# Mutating an antibody against a Thermococcus DUF3783 protein

The target is a DUF3783 domain-containing protein from Thermococcus.

Target sequence: MPKVLAIGFSREELDLLRKTLEVPVECVSRDCLQMPVSEVFESAKGDECPWHERKFVLMADVDGRAIREIIGKVKKLGLGRVIFAAPTEVSMKWTLDELLKELVEEDDYFRALSWAKKNVKKGPFLDFKP

Starting antibody Fv, numbered sequentially along each chain: VH: QVQLVQSGAEVKKPGSSVKVSCKASGGSGYNYYVSWVRQAPGQGLEWMGRIDPNFGTTNYAQKFQGRVTITADKSTSTAYMELSSLRSEDTAVYYCARTKVHLLMGKDLYVMEVWGQGTAVTVSS VL: DIQMTQSPSSLSASVGDRVTITCRASQSVGLFLSWYQQKPGKAPKLLIYAAARLQSGVPSRFSGSGSGTDFTLTITSLQPEDFATYYCQQSHELPFTFGQGTKVEIK

Predicted starting complex, target first:
């Protein structure tokens, strides 16, 4: 069944997500960090998850159209930068902590690329900046 | 930091088997594989296969399917590669590598970040 | 299997030179391309992954670019320790194949 996990959102922001999205949205407790991602999707329930500095929307059992729709709807809410992911069969077996660290690493890399394109004309400098 | 230490050099006769070990010191988690790569003298690198040491899932290059068996013993942090029905063309240095799984645009990216020192295997009559 | 073809097979260069190595895939591999350095008698060492992401601890004179089928490794100011063989590898689909290698030799 399609499901969204939210991390880094206040109660008010979570309420907006639930109002906007047509799929179940559950907040994830910090206590889930050492759980397999698949088990977090199965058991997560909650109303507040502001404990992470970054915002995450994790999606399960959704196709490419649904992913695009969810991303579009969340971005229209104006909640700042949100990291979106649909874990693979491989990453579903990781701990949540491992998944979040990889997502932050990927997001930081692409943020650095975006900044470099705005401020740098030389290609080699871009390759240095993760 | 993770280090990989492989078993020593071997000399084998055609038709026999070899089993190379790869022991990890340090490192943990569920986002790693152990991969095996070989290099014949004066030649390039050839990927043979991998194992997820936590779940036992393996993948082999078709060229080696049926002759290679990759296993892992989680209690000793050791992976093994066994190659059977050896031929002179199997003379090579065999490497293990700890392969990190990264995320890239919604897909899994496999990167061999840490390598063992290599095990020379000579197959001669 | 995806074939990876490197050019040139070997090159001679002097310290301080800019060196460019290319890698071409027989079909698109997206950004799923890594570069490895290997010195004689040693295991390969990861330089770059995801086509352009520099591995931690690798000097900034190394850079990667490209996507799809065409990729480039550049060394902007060759150092004595950079004389080695360089391999690209795709990890888009199994089996993960390597290029045949490019040997960088001292002139």
């Amino acid at each position: 069944m399609p499901k969204v996990l939210a991390i880094g959102f206040s109660r008010e922001e979570l309420d907006l997500l639930r109002k906007t999205l047509e799929v179940p949205v559950e907040c994830v407790s910090r206590d889930c960090l050492q759980m397999p991602v698949s088990e977090v999707f199965e058991s997560a329930k909650g109303d507040e998850c502001p404990w992470h500095e970054r915002k995450f929307v994790l999606m399960a059992d959704v196709d490419g159209r649904a992913i695009r729709e969810i991303i579009g709807k969340v971005k229209k809410l104006g909640l700042g930068r949100v990291i979106f992911a649909a874990p693979t069969e491989v990453s579903m077996k990781w701990t949540l902590d491992e998944l979040l660290k990889e997502l932050v690493e990927e997001d930081d890399y692409f943020r650095a690329l975006s900044w470099a394109k705005k401020n740098v004309k030389k290609g080699p400098f871009l390759d240095f900046k993760p | 930091q993770v280090q990989l230490v492989q078993s020593g050099a071997e000399v084998k006769k055609p038709g026999s088997s070899v089993k190379v070990s790869c022991k990890a010191s340090g490192g943990s988690g569920y986002n790693y594989y152990v991969s095996w790569v070989r290099q014949a003298p004066g030649q390039g690198l050839e990927w043979m296969g991998r194992i997820d040491p936590n779940f036992g899932t393996t993948n082999y290059a078709q060229k080696f399917q049926g002759r290679v068996t990759i296993t892992a013993d989680k209690s000793t942090s050791t992976a093994y590669m066994e190659l059977s029905s050896l031929r002179s063309e199997d003379t090579a240095v065999y490497y293990c590598a700890r392969t990190k799984v990264h995320l890239l645009m919604g897909k899994d990216l496999y990167v061999m970040e840490v390598w063992g020192q290599g095990t020379a295997v000579t197959v001669s009559s | 299997d995806i074939q990876m073809t490197q050019s040139p097979s070997s090159l001679s260069a002097s310290v301080g030179d800019r060196v460019t190595i290319t890698c071409r895939a027989s079909q698109s591999v997206g950004l799923f391309l890594s570069w490895y350095q290997q010195k004689p008698g040693k295991a390969p060492k990861l330089l770059i992954y995801a086509a352009a992401r520099l591995q931690s601890g690798v000097p900034s004179r190394f850079s990667g670019s490209g996507s799809g089928t065409d990729f480039t490794l550049t060394i902007t100011s060759l150092q004595p320790e950079d004389f080695a063989t360089y391999y690209c590898q795709q990890s888009h689909e199994l089996p993960f194949t390597f290029g045949q290698g490019t040997k960088v030799e001292i002139k």

All structures and outcomes here are computed by a structural model, so they are plausible predictions that no measurement has confirmed.

## 1. VL Leu54Arg

Changing VL Leu54 to arginine, in CDR-L2, is predicted to be harmless, with computed binding about the same as before. Neither side chain makes steady contact with the target, so the new positive charge has no lasting partner there. The starting antibody remains the baseline, the design that the next mutant is built from and compared with.

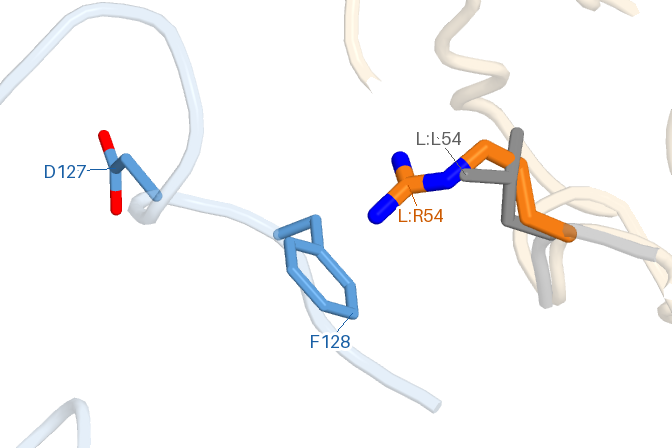
VL Leu54Arg with target Asp127 and Phe128, showing the old side chain in gray, the new one in orange and the target's residues in blue. Dashes in these pictures mark polar contacts in a single prediction; the text follows the consensus of the predictions, so the two can differ.

## 2. VH Met105Leu

With VH Met105Leu, in CDR-H3, computed binding goes up. The methionine makes a backbone hydrogen bond to target Glu106. Leucine keeps that bond and also packs against Phe110, one turn further along the same target helix.

Both side chains are hydrophobic, but leucine is branched and less flexible, which probably lets it settle more readily against the aromatic ring. This mutant becomes the baseline.

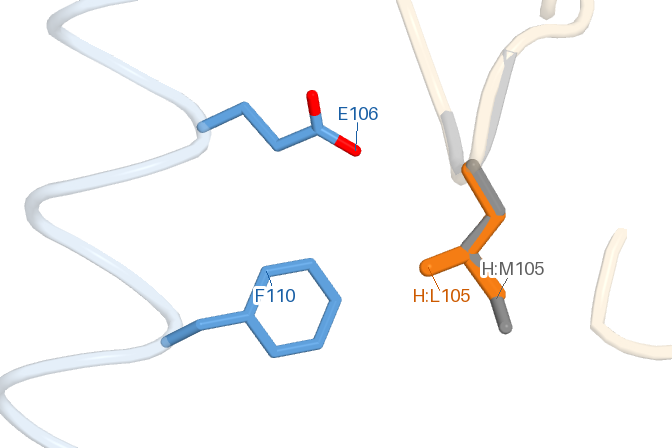
VH Met105Leu with target Glu106 and Phe110.

## 3. VH Tyr30Phe and VH Tyr33Asp

Together, the CDR-H1 mutations VH Tyr30Phe and VH Tyr33Asp make a poorer predicted binder. At VH 30, phenylalanine does what tyrosine did, packing on target Trp94 and Thr95 and keeping the backbone hydrogen bonds to target Trp94 and Glu98. At VH 33, tyrosine grazes target Val90, while aspartate has no steady contact.

CDR-H3 is affected too: VH Leu103 loses its packing on target Glu102 and Leu103, although VH His102 now rests against that glutamate. A short, charged side chain seems a poor neighbor for a valine, but the pair cannot tell us which mutation is responsible. Neither is kept.

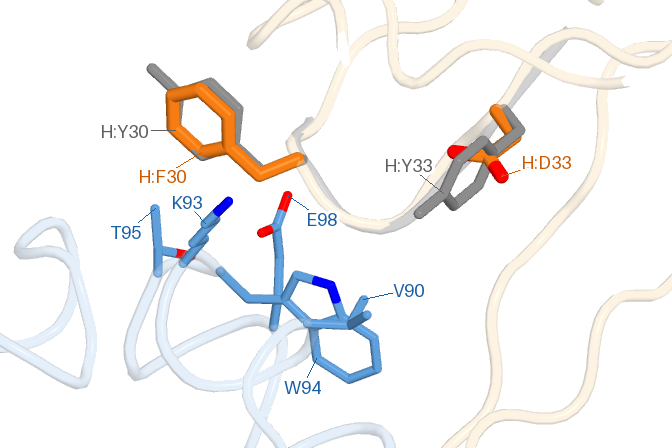
VH Tyr30Phe and Tyr33Asp with target Val90, Lys93, Trp94, Thr95 and Glu98.

## 4. VL Glu93Ser

VL Glu93Ser, in CDR-L3, leaves computed binding essentially unchanged. Neither glutamate nor serine engages the target steadily. Elsewhere, VL Arg53 picks up a salt bridge to target Glu105, but it brings no clear advantage, and the baseline stays as it is.

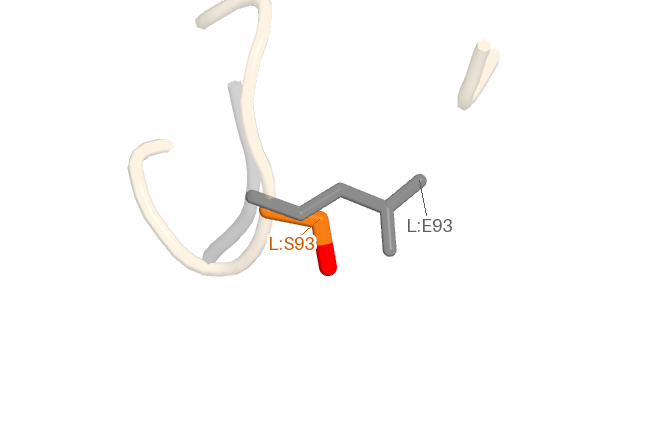
VL Glu93Ser, with no target residue close enough to be drawn.

## 5. VH Ser28Pro and VL Arg53Lys

The mutant combining VH Ser28Pro in CDR-H1 with VL Arg53Lys in CDR-L2 comes out behind in the prediction. VH 28 has no steady target contact as either residue. At VL 53, lysine keeps arginine's packing on target Tyr109 and adds both packing and a salt bridge with target Glu105. VL Tyr49 also gains a hydrogen bond to that glutamate, and VL Leu31 packs on target Phe110.

Against these gains, VH Tyr30 loses its backbone hydrogen bond to target Glu98. Proline restricts the backbone and might distort CDR-H1, though it is not tested alone. A richer set of contacts need not mean a better design, and both mutations are dropped.

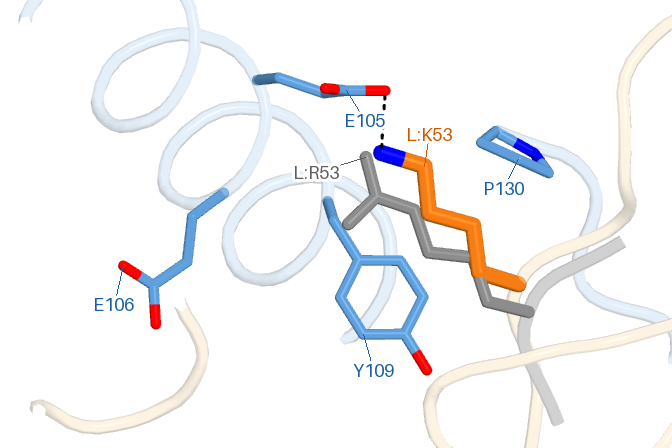
VL Arg53Lys with target Glu105, Glu106, Tyr109 and Pro130.

## 6. VH Leu104Pro

Computed binding goes down sharply with VH Leu104Pro, in CDR-H3. The leucine packs on target Phe110, whereas proline only brushes target Ala86, and the antibody shifts on the target.

Hydrogen bonds disappear between VH His102 and target Glu102, between the VH Leu105 backbone and target Glu106, and between the VH Tyr30 backbone and target Glu98. New contacts, including a hydrogen bond from VH Asn31 to target Glu102, do not compensate. Proline has a constrained backbone and no amide hydrogen, so it probably upsets the loop shape that places its neighbors. Leucine stays.

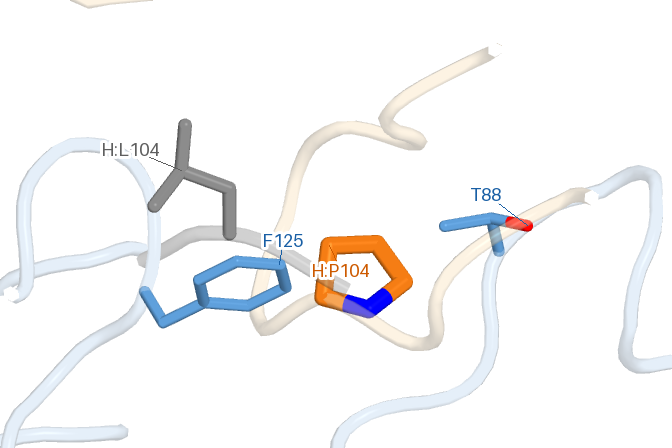
VH Leu104Pro with target Thr88 and Phe125, with the old binder laid onto the new pose.

## 7. VH Tyr33Trp

VH Tyr33Trp, in CDR-H1, gives a better predicted binder. Where tyrosine only just reaches target Val90, tryptophan packs against it. The larger indole ring likely closes a gap and covers more of this hydrophobic side chain.

That reading also fits mutant 3, where aspartate at this position made no steady contact, although a second mutation was present there. VH Trp33 joins VH Leu105 in the baseline.

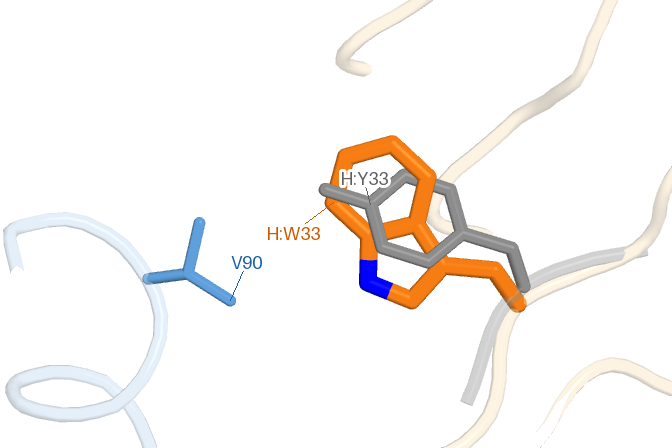
VH Tyr33Trp with target Val90.

## 8. VH Tyr110Ile

Replacing VH Tyr110 with isoleucine, in CDR-H3, is predicted to be very harmful. The tyrosine makes only glancing contact with target Val90, isoleucine makes no steady contact, and the pose shifts.

So small a loss of contact does not explain so large an effect. The ring may instead support CDR-H3 from within the antibody, a job that a smaller, branched side chain could not do. The mutation is not carried forward.

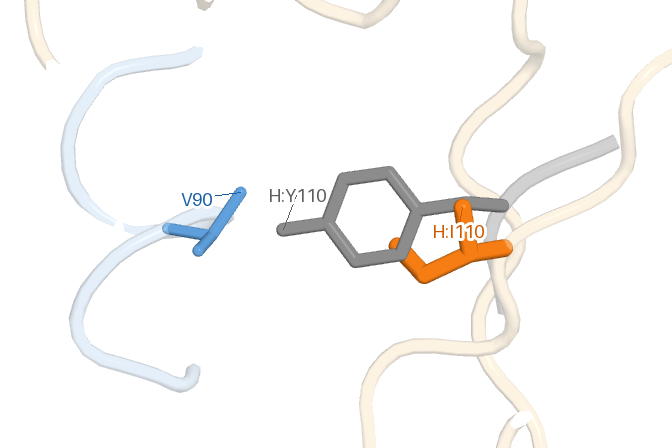
VH Tyr110Ile with target Val90.

## 9. VH Tyr110Arg

At the same position, VH Tyr110Arg comes out far behind in the prediction. Arginine loses the light touch on target Val90 and finds no steady partner, and the antibody adopts a different pose.

Neither a compact hydrophobic residue nor a long charged one stands in for this tyrosine. That suggests its shape matters for holding the binding site together, despite how little of the target it touches. The baseline keeps VH Tyr110.

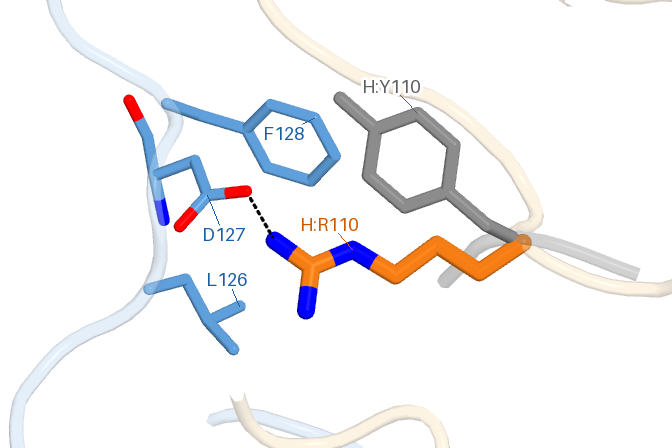
VH Tyr110Arg with target Leu126, Asp127 and Phe128, with the old binder laid onto the new pose.

## 10. VH His102Arg and VH Leu103Val

The neighboring CDR-H3 mutations VH His102Arg and VH Leu103Val come out ahead in the prediction. Histidine offers a hydrogen bond to target Glu102. Arginine packs along that residue and forms salt bridges with both it and target Glu105. At VH 103, valine keeps leucine's packing on target Trp94 and Glu102 but no longer reaches target Leu103. VH Tyr30 also loses its backbone hydrogen bond to target Trp94.

A long, positively charged side chain suits this acidic helix face, and its salt bridges plausibly outweigh the losses. Still, neither mutation is tested alone, so the credit belongs to the pair. Both enter the baseline.

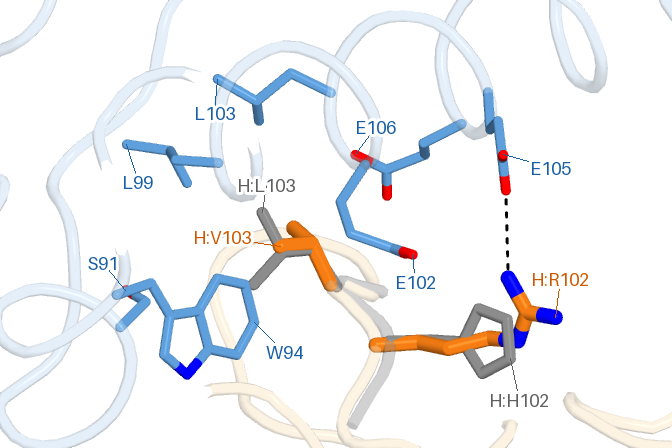
VH His102Arg and Leu103Val with target Ser91, Trp94, Leu99, Glu102, Leu103, Glu105 and Glu106.

## 11. VH Tyr30Phe and VL Arg53Pro

When VH Tyr30Phe in CDR-H1 is paired with VL Arg53Pro in CDR-L2, computed binding goes down. The pose shifts, and VH Phe30 packs on target Trp94, Glu98 and Glu102, without tyrosine's contact with target Thr95 or its backbone hydrogen bond to Glu98. VL Pro53 packs on target Phe110, where arginine lay against target Tyr109.

The charge pairs rearrange as well. VH Arg102 leaves target Glu102 and Glu105 for Glu106, while VH Lys100 gains a salt bridge to target Glu105 and VH Asn31 a hydrogen bond to target Glu102. This arrangement appears less favorable, but either mutation could cause it. Both are set aside.

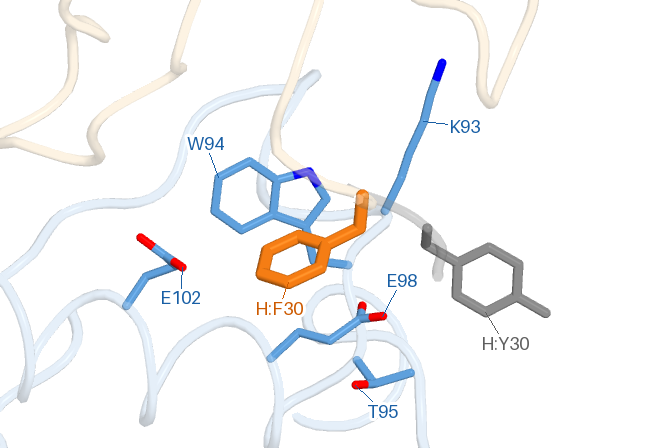
VH Tyr30Phe with target Lys93, Trp94, Thr95, Glu98 and Glu102.

## 12. VH Asp108Val

VH Asp108Val, in CDR-H3, is predicted to be harmful. Aspartate hydrogen-bonds to target Thr88 and packs on target Thr88 and Val90. Valine keeps the Val90 contact and reaches target Trp94, but gives up the threonine.

Nearby, VH Val103 gains a backbone hydrogen bond to target Glu102 and packing on target Glu106. Even so, the polar link to the target's loop seems to be worth more than these additions, and valine's side chain cannot supply it. Aspartate is retained.

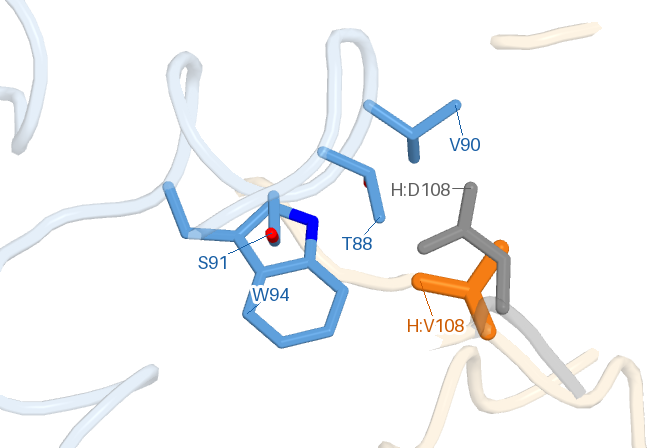
VH Asp108Val with target Thr88, Val90, Ser91 and Trp94.

## 13. VH Asn31Trp

The CDR-H1 mutant VH Asn31Trp is a poorer predicted binder. Tryptophan packs on the same target residues as asparagine, Trp94 and Glu98, but the pose shifts. Next door, VH Tyr30 loses its packing on target Thr95 and its backbone hydrogen bond to target Glu98.

Unlike VH 33, this position is already in good contact, so the extra bulk probably pushes its neighbor out of place. The baseline is unchanged.

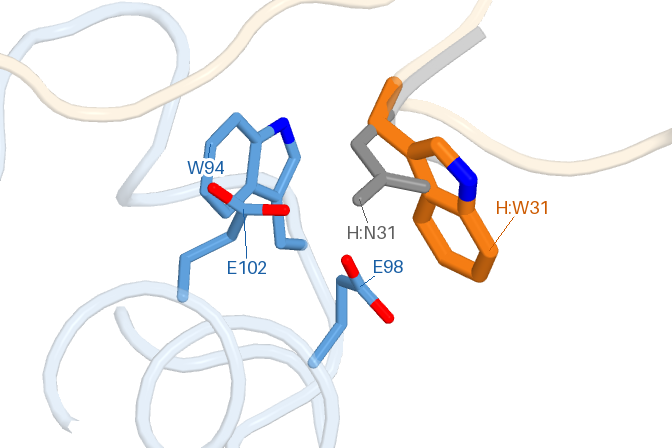
VH Asn31Trp with target Trp94, Glu98 and Glu102.

## 14. VH Val103Ile

VH Val103Ile, in CDR-H3, is predicted to be harmless, neither ahead nor behind. Isoleucine keeps valine's packing on target Trp94 and Glu102, and its extra carbon restores the contact with target Leu103. That contact apparently adds little, and the site seems to accept either branched hydrophobic residue. Valine stays in the baseline.

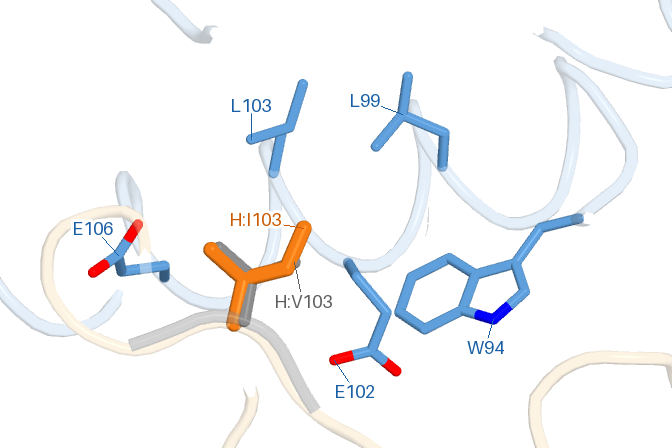
VH Val103Ile with target Trp94, Leu99, Glu102, Leu103 and Glu106.

## 15. VH Tyr30Ser and VH Leu104Tyr

Combining VH Tyr30Ser in CDR-H1 with VH Leu104Tyr in CDR-H3 gives a much poorer predicted binder. Serine keeps the packing on target Trp94 and the backbone hydrogen bond to target Glu98, and adds hydrogen bonds to both, but loses target Thr95. VH Leu104 only skims target Glu106 in this baseline, and tyrosine instead brushes target Ala86 and Phe125.

The pose shifts. VH Val103 trades target Glu102 for Leu99, and VH Leu105 loses its hold on target Glu106 and Phe110. The resemblance to mutant 6 suggests that VH 104 helps position the loop, although the serine may contribute. Neither mutation is kept.

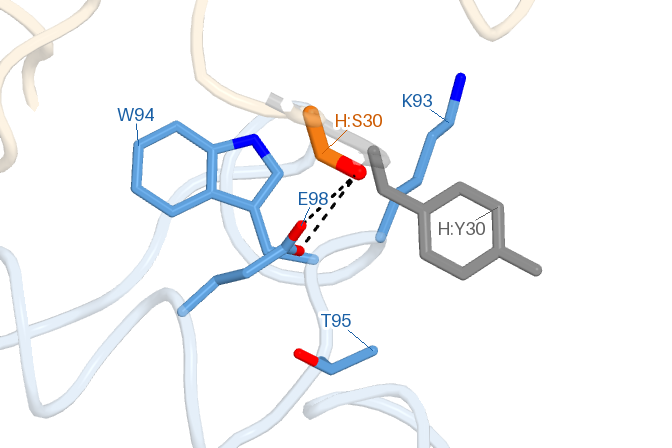
VH Tyr30Ser with target Lys93, Trp94, Thr95 and Glu98.

## What the predictions favor

The best design is mutant 10, carrying VH Tyr33Trp, His102Arg, Leu103Val and Met105Leu. It is a far better predicted binder than the starting antibody, and its interface is modelled with confidence.

Final sequence: VH: QVQLVQSGAEVKKPGSSVKVSCKASGGSGYNYWVSWVRQAPGQGLEWMGRIDPNFGTTNYAQKFQGRVTITADKSTSTAYMELSSLRSEDTAVYYCARTKVRVLLGKDLYVMEVWGQGTAVTVSS VL: DIQMTQSPSSLSASVGDRVTITCRASQSVGLFLSWYQQKPGKAPKLLIYAAARLQSGVPSRFSGSGSGTDFTLTITSLQPEDFATYYCQQSHELPFTFGQGTKVEIK

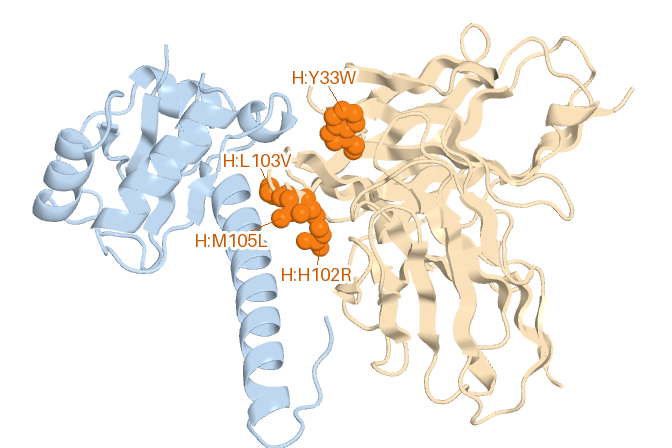
The final complex, with the target in pale blue, the binder in pale orange and the side chains that differ from the start as orange spheres.

VH carries most of the interface. Around target Trp94, the predictions favor close packing from VH Tyr30, a compact Asn31, Val101, and valine or isoleucine at 103. Other target residues take hydrophobic partners too: a large aromatic at VH 33 for Val90, and leucine at VH 105 for Phe110. VH Phe55 rests on target Lys93, and VL Arg53 on target Tyr109.

The target's acidic helix is matched by positive charge, with VH Lys100 and Arg102 pairing with target Glu102, and the arginine also reaching Glu105. VH Asp108 supplies a polar partner for target Thr88, while the backbones of VH Tyr30 and Leu105 hydrogen-bond to target Glu98 and Glu106.

The predictions argue against extra bulk at VH 31, a hydrophobic swap at VH 108, and replacing VH Leu104 or Tyr110, which appear to hold the pose despite modest contact. Every mutant with a new CDR proline falls behind, though only VH Leu104Pro is tested alone. Changes at VL 54 and 93, which have no steady target contact, offer no predicted gain.